# Side-chain requirements for an antibody Fv against a bacterial Dabb family protein

The largely helical site on this bacterial Dabb family protein mixes acidic side chains with exposed methionine, leucine and valine. A binder must cover the nonpolar surface without stripping water from neighboring carboxylates and leaving them unpaired. All structures and outcomes described here are computed predictions, and none has been checked by experiment.

Target: MAIRHVFLWNVTPDADPVFVLNRLNELPDTIPGALSWTSGAHQGEEGNSGALWQYALVADYPSMEALEAYSDHPFHQQVVEELLPFFADRAVCDFALGEAEASN

Starting Fv: VH: EVQLVESGGGLVQPGGSLRLSCAASGFSIKIVDIHWVRQAPGKGLEWVGWIEGYRGDTDYADSVKGRFTISADTSKNTAYLQMNSLRAEDTAVYYCARTSFVSPSPYYWGQGTLVTVSS VL: DIQMTQSPSSLSASVGDRVTITCRASQDIGNSLAWYQQKPGKAPKLLIYSAGYRPSGVPSRFSGSGSGTDFTLTISSLQPEDFATYYCQQDYDSIYTFGQGTKVEIK

Predicted starting complex, target first:
Amino acid sequence: MAIRHVFLWNVTPDADPVFVLNRLNELPDTIPGALSWTSGAHQGEEGNSGALWQYALVADYPSMEALEAYSDHPFHQQVVEELLPFFADRAVCDFALGEAEASN
Amino acid sequence: EVQLVESGGGLVQPGGSLRLSCAASGFSIKIVDIHWVRQAPGKGLEWVGWIEGYRGDTDYADSVKGRFTISADTSKNTAYLQMNSLRAEDTAVYYCARTSFVSPSPYYWGQGTLVTVSS
Amino acid sequence: DIQMTQSPSSLSASVGDRVTITCRASQDIGNSLAWYQQKPGKAPKLLIYSAGYRPSGVPSRFSGSGSGTDFTLTISSLQPEDFATYYCQQDYDSIYTFGQGTKVEIK
């Protein structure tokens, strides 16, 4: 069952947001397994109940085991540790694709 | 290899204090959460508390709140459990554990260290 | 705050049996439930996270199911190394709680 990994973040005021985005996009170049990987900056003005999320990435994996392997990869750990000082906030949502259709 | 090693357990009198250490290797404690879980002799598991590795946010079980403090020293890659005002019911094996990146639950566990609170 | 109640407290089974252990949460916790195995003198081992996912290296005979308040751990064919105590644990809020444990013994 494929998993959609959604990662949202805001950068600290002094961070270079282009560096952060580009560094995150190196992950699928080095770590195999993603079915798809898309990222970008917030483009709208529609608010939410809190601060806007400035950036998102969305990646699909063929299974939770594949997402776990990606998350445990040494390069992923290195990038997370490097980028932690630049995140003002972040959120993750991992969900199954076609779960309602795949319920058997 | 991911490894956590608890130390600092021993015999202490009621009302005393003790600090446990959780030395981590194979990963940086900044990128995960560290949990403390205890088990009294012959009893089940009891969650004690946690620390978020980067920001240092903590929370505690009601049974230890106000008496126990979890901290981390990222330069030593070590988490700590400071236990004050110890009671007989605090006698247990104390485990530290870290989370994975796909679940907020304890995933990798240390071997445990025994704390005995006795007159 | 969130109480976790396991059933049964203990059971006896033979190698090859299908074993089912249940866990009930005192409130809706979605899929925020983990299962652990513990052998005497050893640290707990994570068997199931998020109600139904196995960590790498956990045998496929272990499966988890359920959501909301009622959860089940199933061992499809009990092996000699599976005689242990099993715990459920919720990670729904910032304060985690364990069930009281289920001891699985050889018949």

Numbering is sequential along each chain and follows no antibody scheme. Binder residues are labeled heavy or light; the others belong to the target. Each variant is built on and compared with the incumbent, the best design so far.

## 1. Heavy S28D

With heavy S28D in CDR-H1, predicted affinity falls sharply. The serine hydrogen-bonds to target Glu81, whereas the aspartate variant cannot be placed reliably. Replacing a hydrogen-bond donor with a carboxylate probably sets two negative charges against each other.

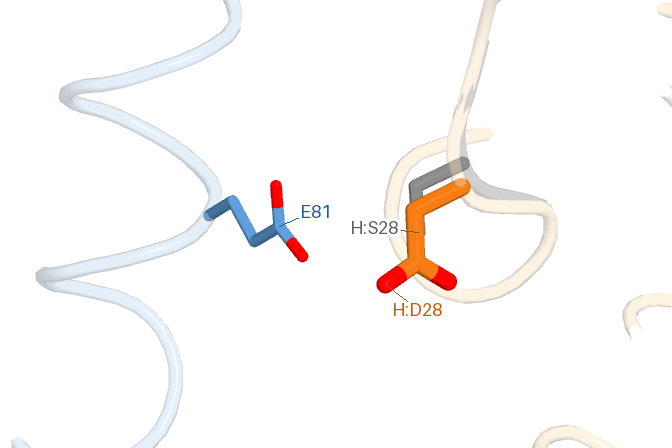
Heavy S28D beside target Glu81, with the old side chain in gray, the new one in orange and target residues in blue. These views use one predicted model apiece and draw its polar contacts as dashes; the text follows the consensus of the predictions, so the two can differ.

## 2. Heavy E52R

Heavy E52R in CDR-H2 is computed to be strongly unfavorable. The glutamate only grazes target Arg90, yet arginine leaves the binding mode uncertain. Repulsion between the two arginines is plausible, since charges interact without close packing.

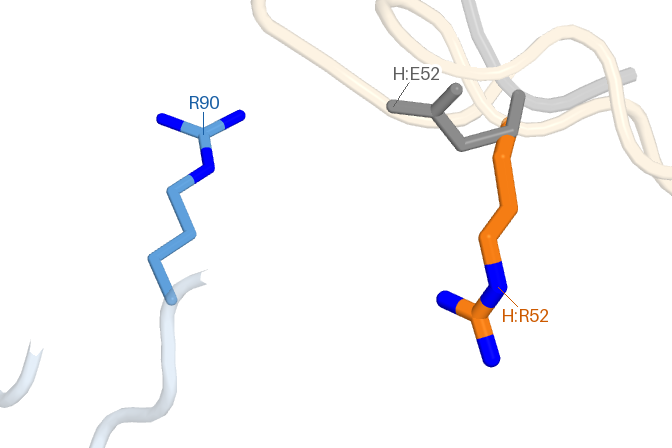
Heavy E52R with target Arg90.

## 3. Light G30N

Light G30N in CDR-L1 leaves predicted affinity essentially unchanged and is not retained. Neither residue makes persistent contact with the target, so the added amide has no evident partner.

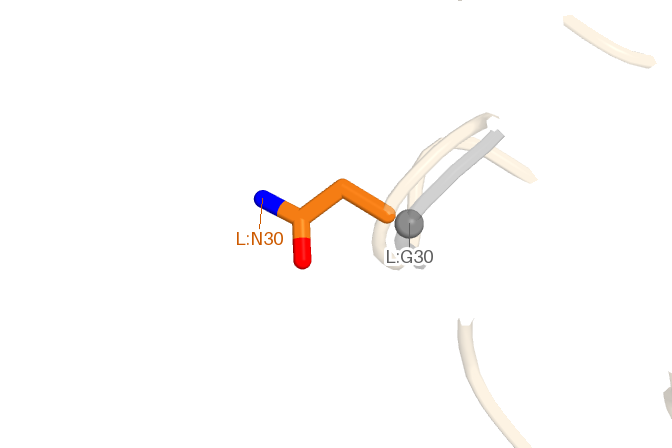
Light G30N, with no target residue near enough to draw.

## 4. Light Y53M

Light Y53M in CDR-L2 is inferior by the score. The tyrosine rests against target Met64, while the mutant has no well-defined placement. A flat ring may offer the target's sulfur-containing side chain a better surface than a flexible methionine does.

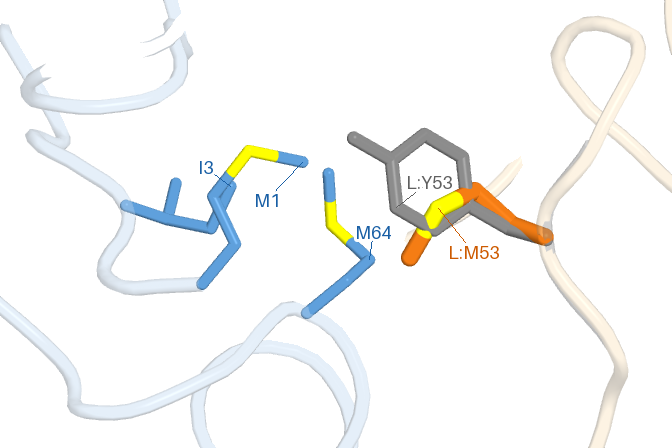
Light Y53M superimposed on the incumbent's pose, with target Met1, Ile3 and Met64.

## 5. Heavy V102I

Predicted affinity falls steeply with heavy V102I in CDR-H3. Valine nestles against target Leu67 and Glu68, but isoleucine yields no dependable complex. The residues differ by one methylene group, which suggests little spare room against this helix.

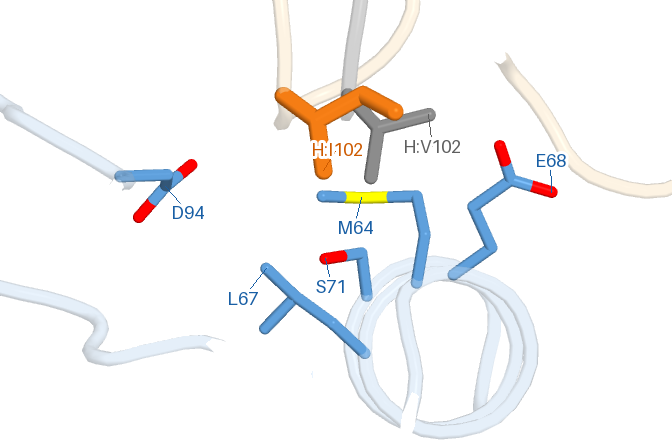
Heavy V102I among target Met64, Leu67, Glu68 and Ser71.

## 6. Heavy Y54W

With heavy Y54W in CDR-H2, predicted affinity rises greatly, and the variant becomes the incumbent. Tyrosine packs only against target Leu84. Tryptophan keeps that contact, hydrogen-bonds to the Leu84 backbone and extends over Phe87, Asp89 and Arg90. Elsewhere, heavy Arg55 gains a salt bridge to target Asp89, and heavy Phe101 reaches target Asp72. The indole seems to suit this junction of helix and strand by combining a broad face with an NH donor.

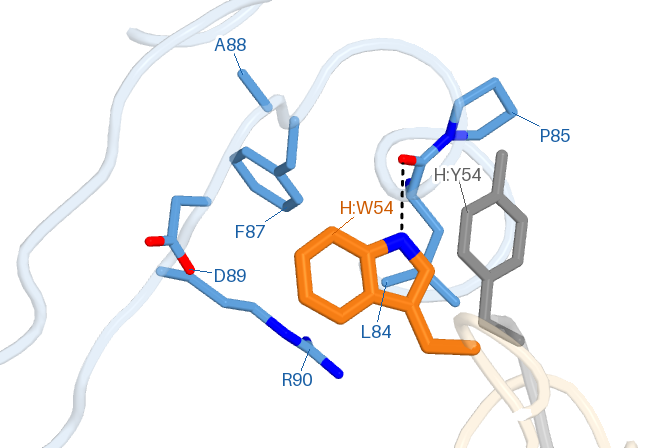
Heavy Y54W with target Leu84, Phe87, Asp89 and Arg90.

## 7. Heavy F27N

Heavy F27N in CDR-H1 is far inferior by the score. Asparagine turns a marginal contact with target Gln77 into a hydrogen bond, while heavy Phe101 loses its packing against target Asp72. The replaced ring may support the conformation of CDR-H1, a role that a new polar contact would not fill.

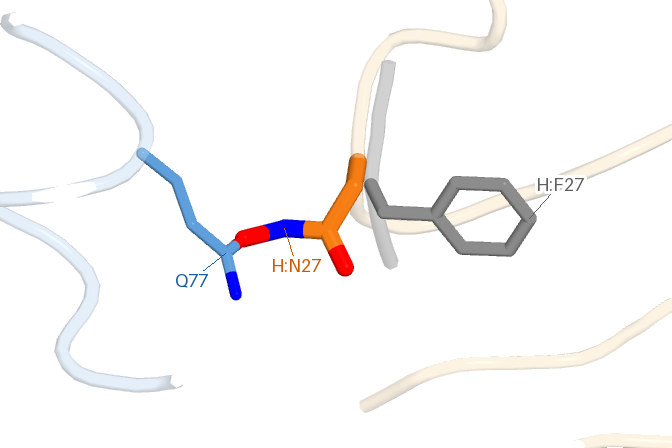
Heavy F27N beside target Gln77.

## 8. Heavy Y107F and light S56N

Together, heavy Y107F in CDR-H3 and light S56N in CDR-L2 are computed to be neutral, and neither is kept. Removing the tyrosine hydroxyl eliminates a hydrogen bond to target Glu68, and heavy Phe101 loses contact with target Asp72. Where the serine only brushed Glu68, light Asn56 packs against target Glu65 and Glu68, bonding to the backbone of the former and, through its own backbone, to the latter. Gains and losses may cancel, but neither mutation is tested alone.

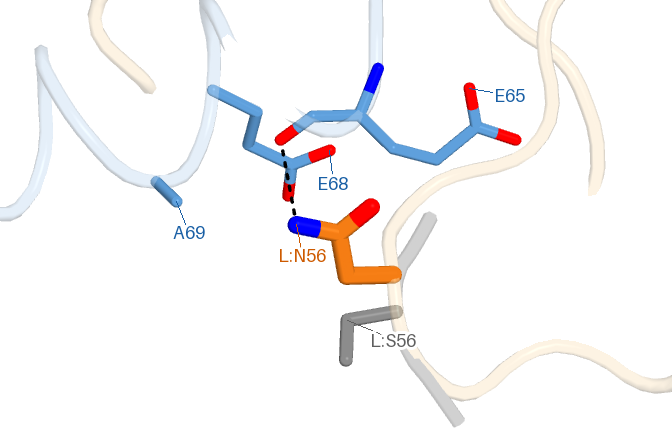
Light S56N with target Glu65, Glu68 and Ala69.

## 9. Heavy I31D

Heavy I31D in CDR-H1 is computed to be highly unfavorable. Isoleucine lies across target Gln77, Val80, Glu81 and Leu84; with aspartate, no convincing arrangement emerges. A carboxylate here would probably sacrifice nonpolar packing and be repelled by Glu81.

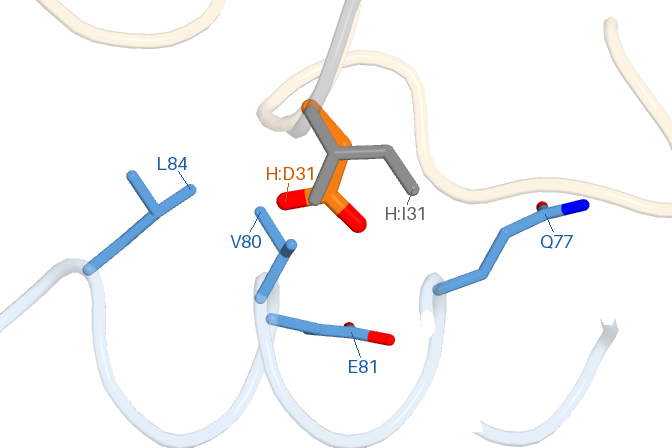
Heavy I31D overlaid on the incumbent's pose, with target Gln77, Val80, Glu81 and Leu84.

## 10. Heavy K30Y

Heavy K30Y in CDR-H1 is superior by the score and joins heavy Y54W in the incumbent. Lysine packs against target Glu81 and forms a salt bridge with it, whereas tyrosine covers Leu84 and Pro85. Burying this nonpolar patch may be worth more than an ion pair that competes with water.

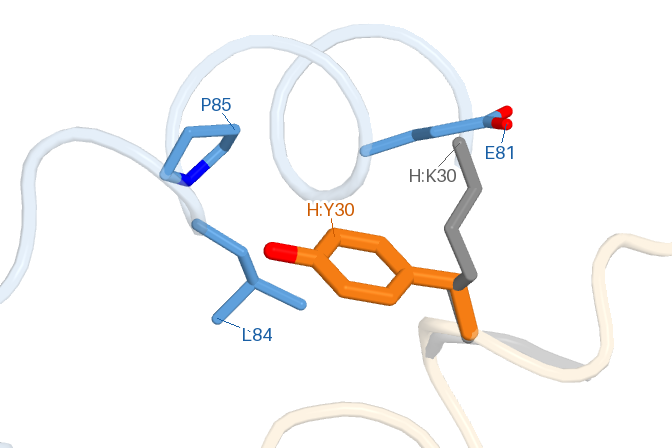
Heavy K30Y with target Glu81, Leu84 and Pro85.

## 11. Heavy V32F

Predicted affinity holds level with heavy V32F in CDR-H1, so the incumbent stands. Unlike valine, the new ring reaches target Gln77. Heavy Phe101 exchanges target Asp72 and Gln77 for His76 and Val80, and heavy Tyr107 regains its intermittent hydrogen bond to target Glu68. The packing appears to be redistributed without net benefit.

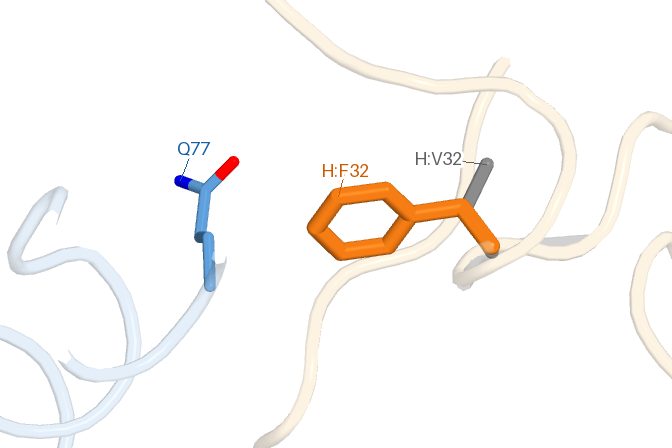
Heavy V32F beside target Gln77.

## 12. Heavy I31F

Heavy I31F in CDR-H1 produces a large fall in predicted affinity. The isoleucine's fit against target Gln77, Val80, Glu81 and Leu84 gives way to an uncertain orientation. Since both aspartate and phenylalanine fare badly, this position probably needs a compact shape as well as nonpolar character.

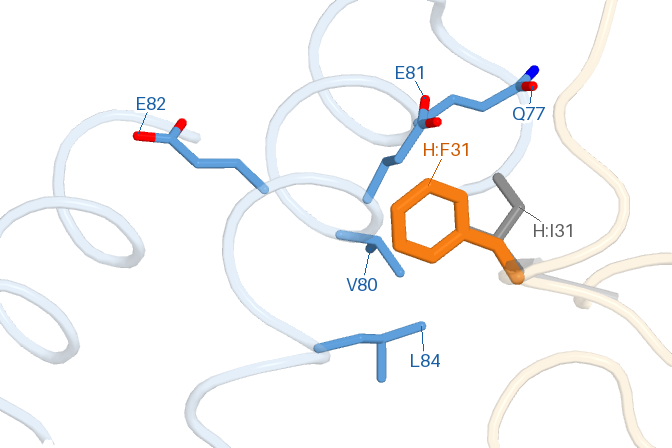
Heavy I31F superimposed on the incumbent's pose, with target Gln77, Val80, Glu81 and Leu84.

## 13. Heavy Y30L

Heavy Y30L in CDR-H1 is computed to be unfavorable. Leucine retains contact with target Leu84 but loses Pro85, although heavy Trp54 additionally touches target Ala88. Aromatic rings often stack well on proline, which may explain the preference for tyrosine over both leucine and lysine.

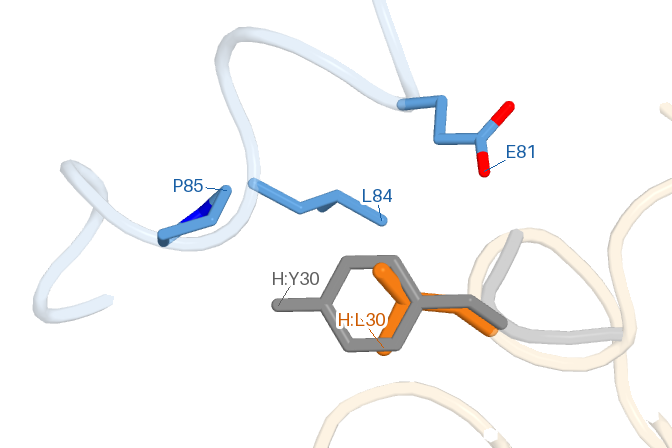
Heavy Y30L with target Glu81, Leu84 and Pro85.

## 14. Light Y53W

Light Y53W in CDR-L2 is about equivalent by the score and is not adopted. Tryptophan preserves the contact with target Met64 and adds Ile3, while light Tyr49 and the backbone of light Ser56 gain hydrogen bonds to target Glu68. These additions do not explain the flat result. Given the penalty for methionine, an aromatic ring seems useful here, and either size serves.

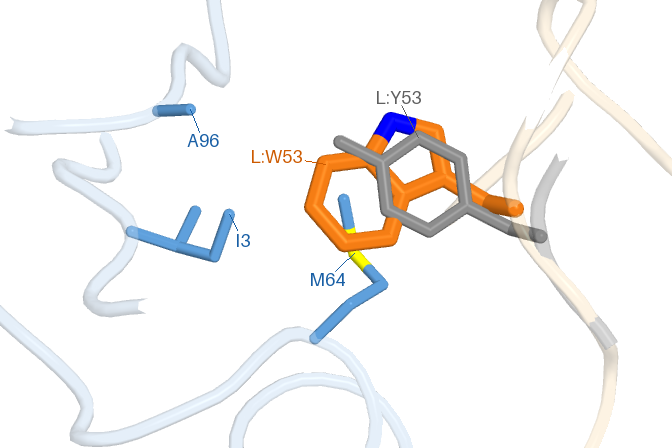
Light Y53W with target Ile3, Met64 and Ala96.

## 15. Heavy R55K and light S56G

Combining heavy R55K in CDR-H2 with light S56G in CDR-L2 scarcely moves predicted affinity, and the incumbent remains. Lysine maintains the salt bridge to target Asp89 and adds a hydrogen bond to the Ala88 backbone. The serine skims target Glu65 and Glu68, and glycine skims only Glu68. Conserving the positive charge plausibly makes the pair tolerable.

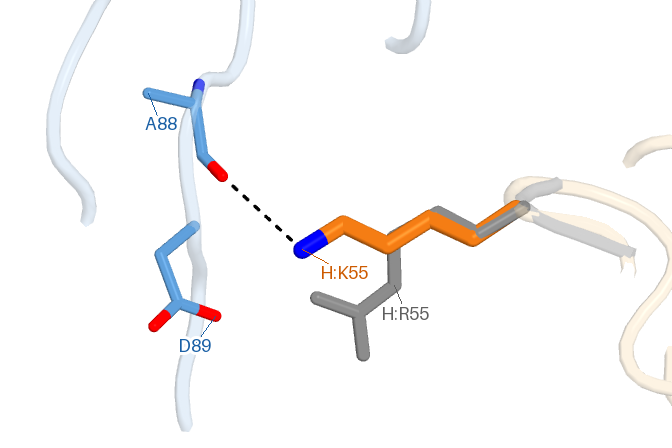
Heavy R55K with target Ala88 and Asp89.

## 16. Heavy F101Y

Heavy F101Y in CDR-H3 is markedly inferior by the score. Both rings lie against target Ser71, Asp72 and Gln77, and tyrosine adds a hydrogen bond to Gln77, so the contacts do not account for the loss. One possibility is that desolvating the hydroxyl costs more than the bond returns.

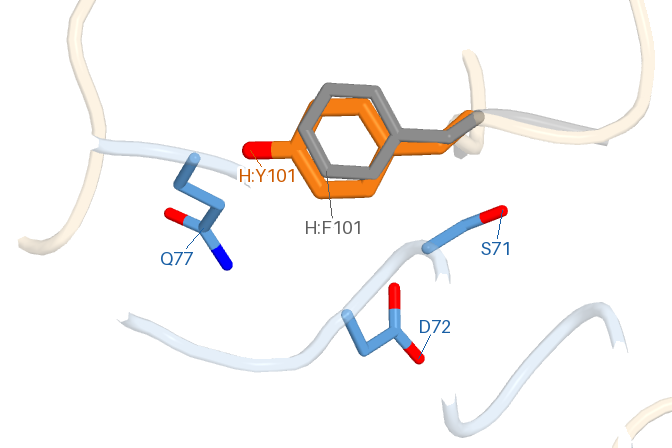
Heavy F101Y with target Ser71, Asp72 and Gln77.

## 17. Light G52I and light P55G

Predicted affinity rises when light G52I and light P55G enter CDR-L2 together, and both pass into the incumbent. Neither position contacts the target consistently, before or after. However, heavy Tyr107 and light Tyr49 both gain hydrogen bonds to target Glu68. An altered loop conformation may help position these hydroxyls, though the benefit cannot be assigned to either mutation.

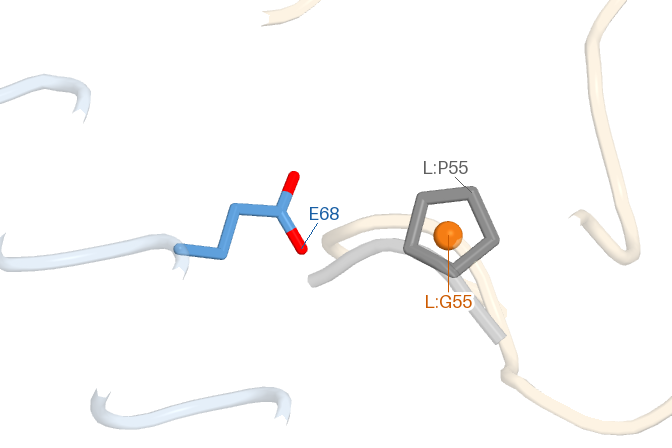
Light P55G with target Glu68.

## 18. Heavy G26A and light Y49A

The pairing of heavy G26A in CDR-H1 with light Y49A in the framework is computed to be unfavorable. Heavy Ala26 loses the glycine's slight contact with target Gln77. Light Ala49 gives up both packing against target Met64 and a hydrogen bond to Glu68, and heavy Tyr107 also loses its bond to that glutamate. These losses offer a likely explanation, but an effect of replacing the glycine cannot be excluded.

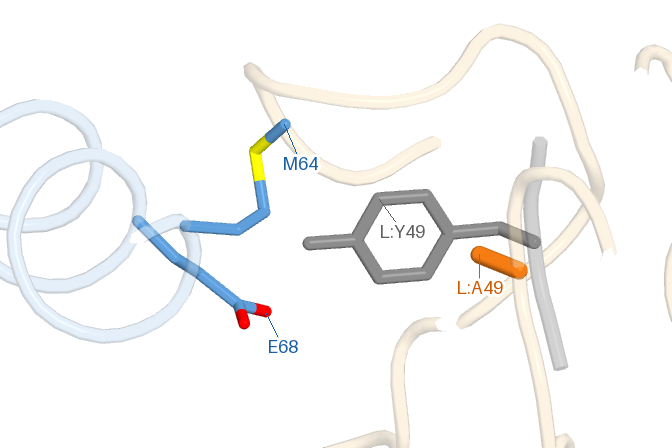
Light Y49A with target Met64 and Glu68.

## Final design and site preferences

The best design is variant 17, which carries heavy K30Y, heavy Y54W, light G52I and light P55G. Its predicted affinity is far above that of the starting Fv, and its interface is modelled with confidence.

Final Fv: VH: EVQLVESGGGLVQPGGSLRLSCAASGFSIYIVDIHWVRQAPGKGLEWVGWIEGWRGDTDYADSVKGRFTISADTSKNTAYLQMNSLRAEDTAVYYCARTSFVSPSPYYWGQGTLVTVSS VL: DIQMTQSPSSLSASVGDRVTITCRASQDIGNSLAWYQQKPGKAPKLLIYSAIYRGSGVPSRFSGSGSGTDFTLTISSLQPEDFATYYCQQDYDSIYTFGQGTKVEIK

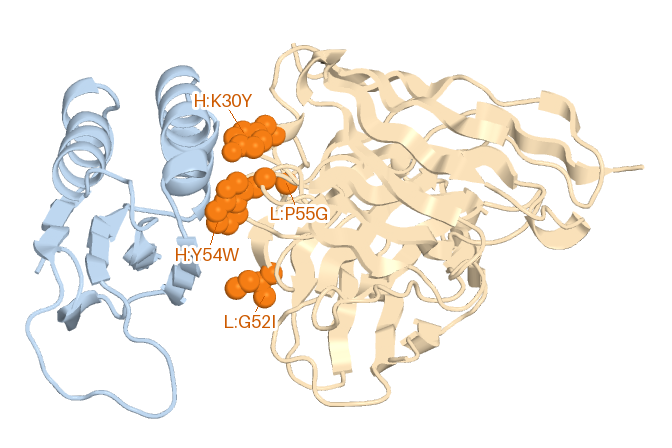
The final complex, with the target in pale blue, the binder in pale orange and side chains that differ from the start as orange spheres.

The predictions favor closely fitted nonpolar side chains along the target's helices. Around target Leu84 and Pro85, they call for tryptophan at heavy 54, tyrosine at heavy 30 and isoleucine at heavy 31. From target Met64 to Gln77, they favor phenylalanine at heavy 101, valine at heavy 102 and an aromatic ring at light 53.

The preferred model also gives partners to the target's carboxylates: heavy Ser28 for Glu81, a cation at heavy 55 for Asp89, and heavy Tyr107 and light Tyr49 for Glu68, perhaps aided indirectly by the paired CDR-L2 mutations.

The predictions disfavor acids near target Glu81, arginine at heavy 52, extra bulk at heavy 31 or 102, a hydroxyl on heavy Phe101, and loss of the ring at heavy 27 or 30. Added hydrogen bonds alone do not reliably raise predicted affinity, so shape and charge complementarity appear to come first.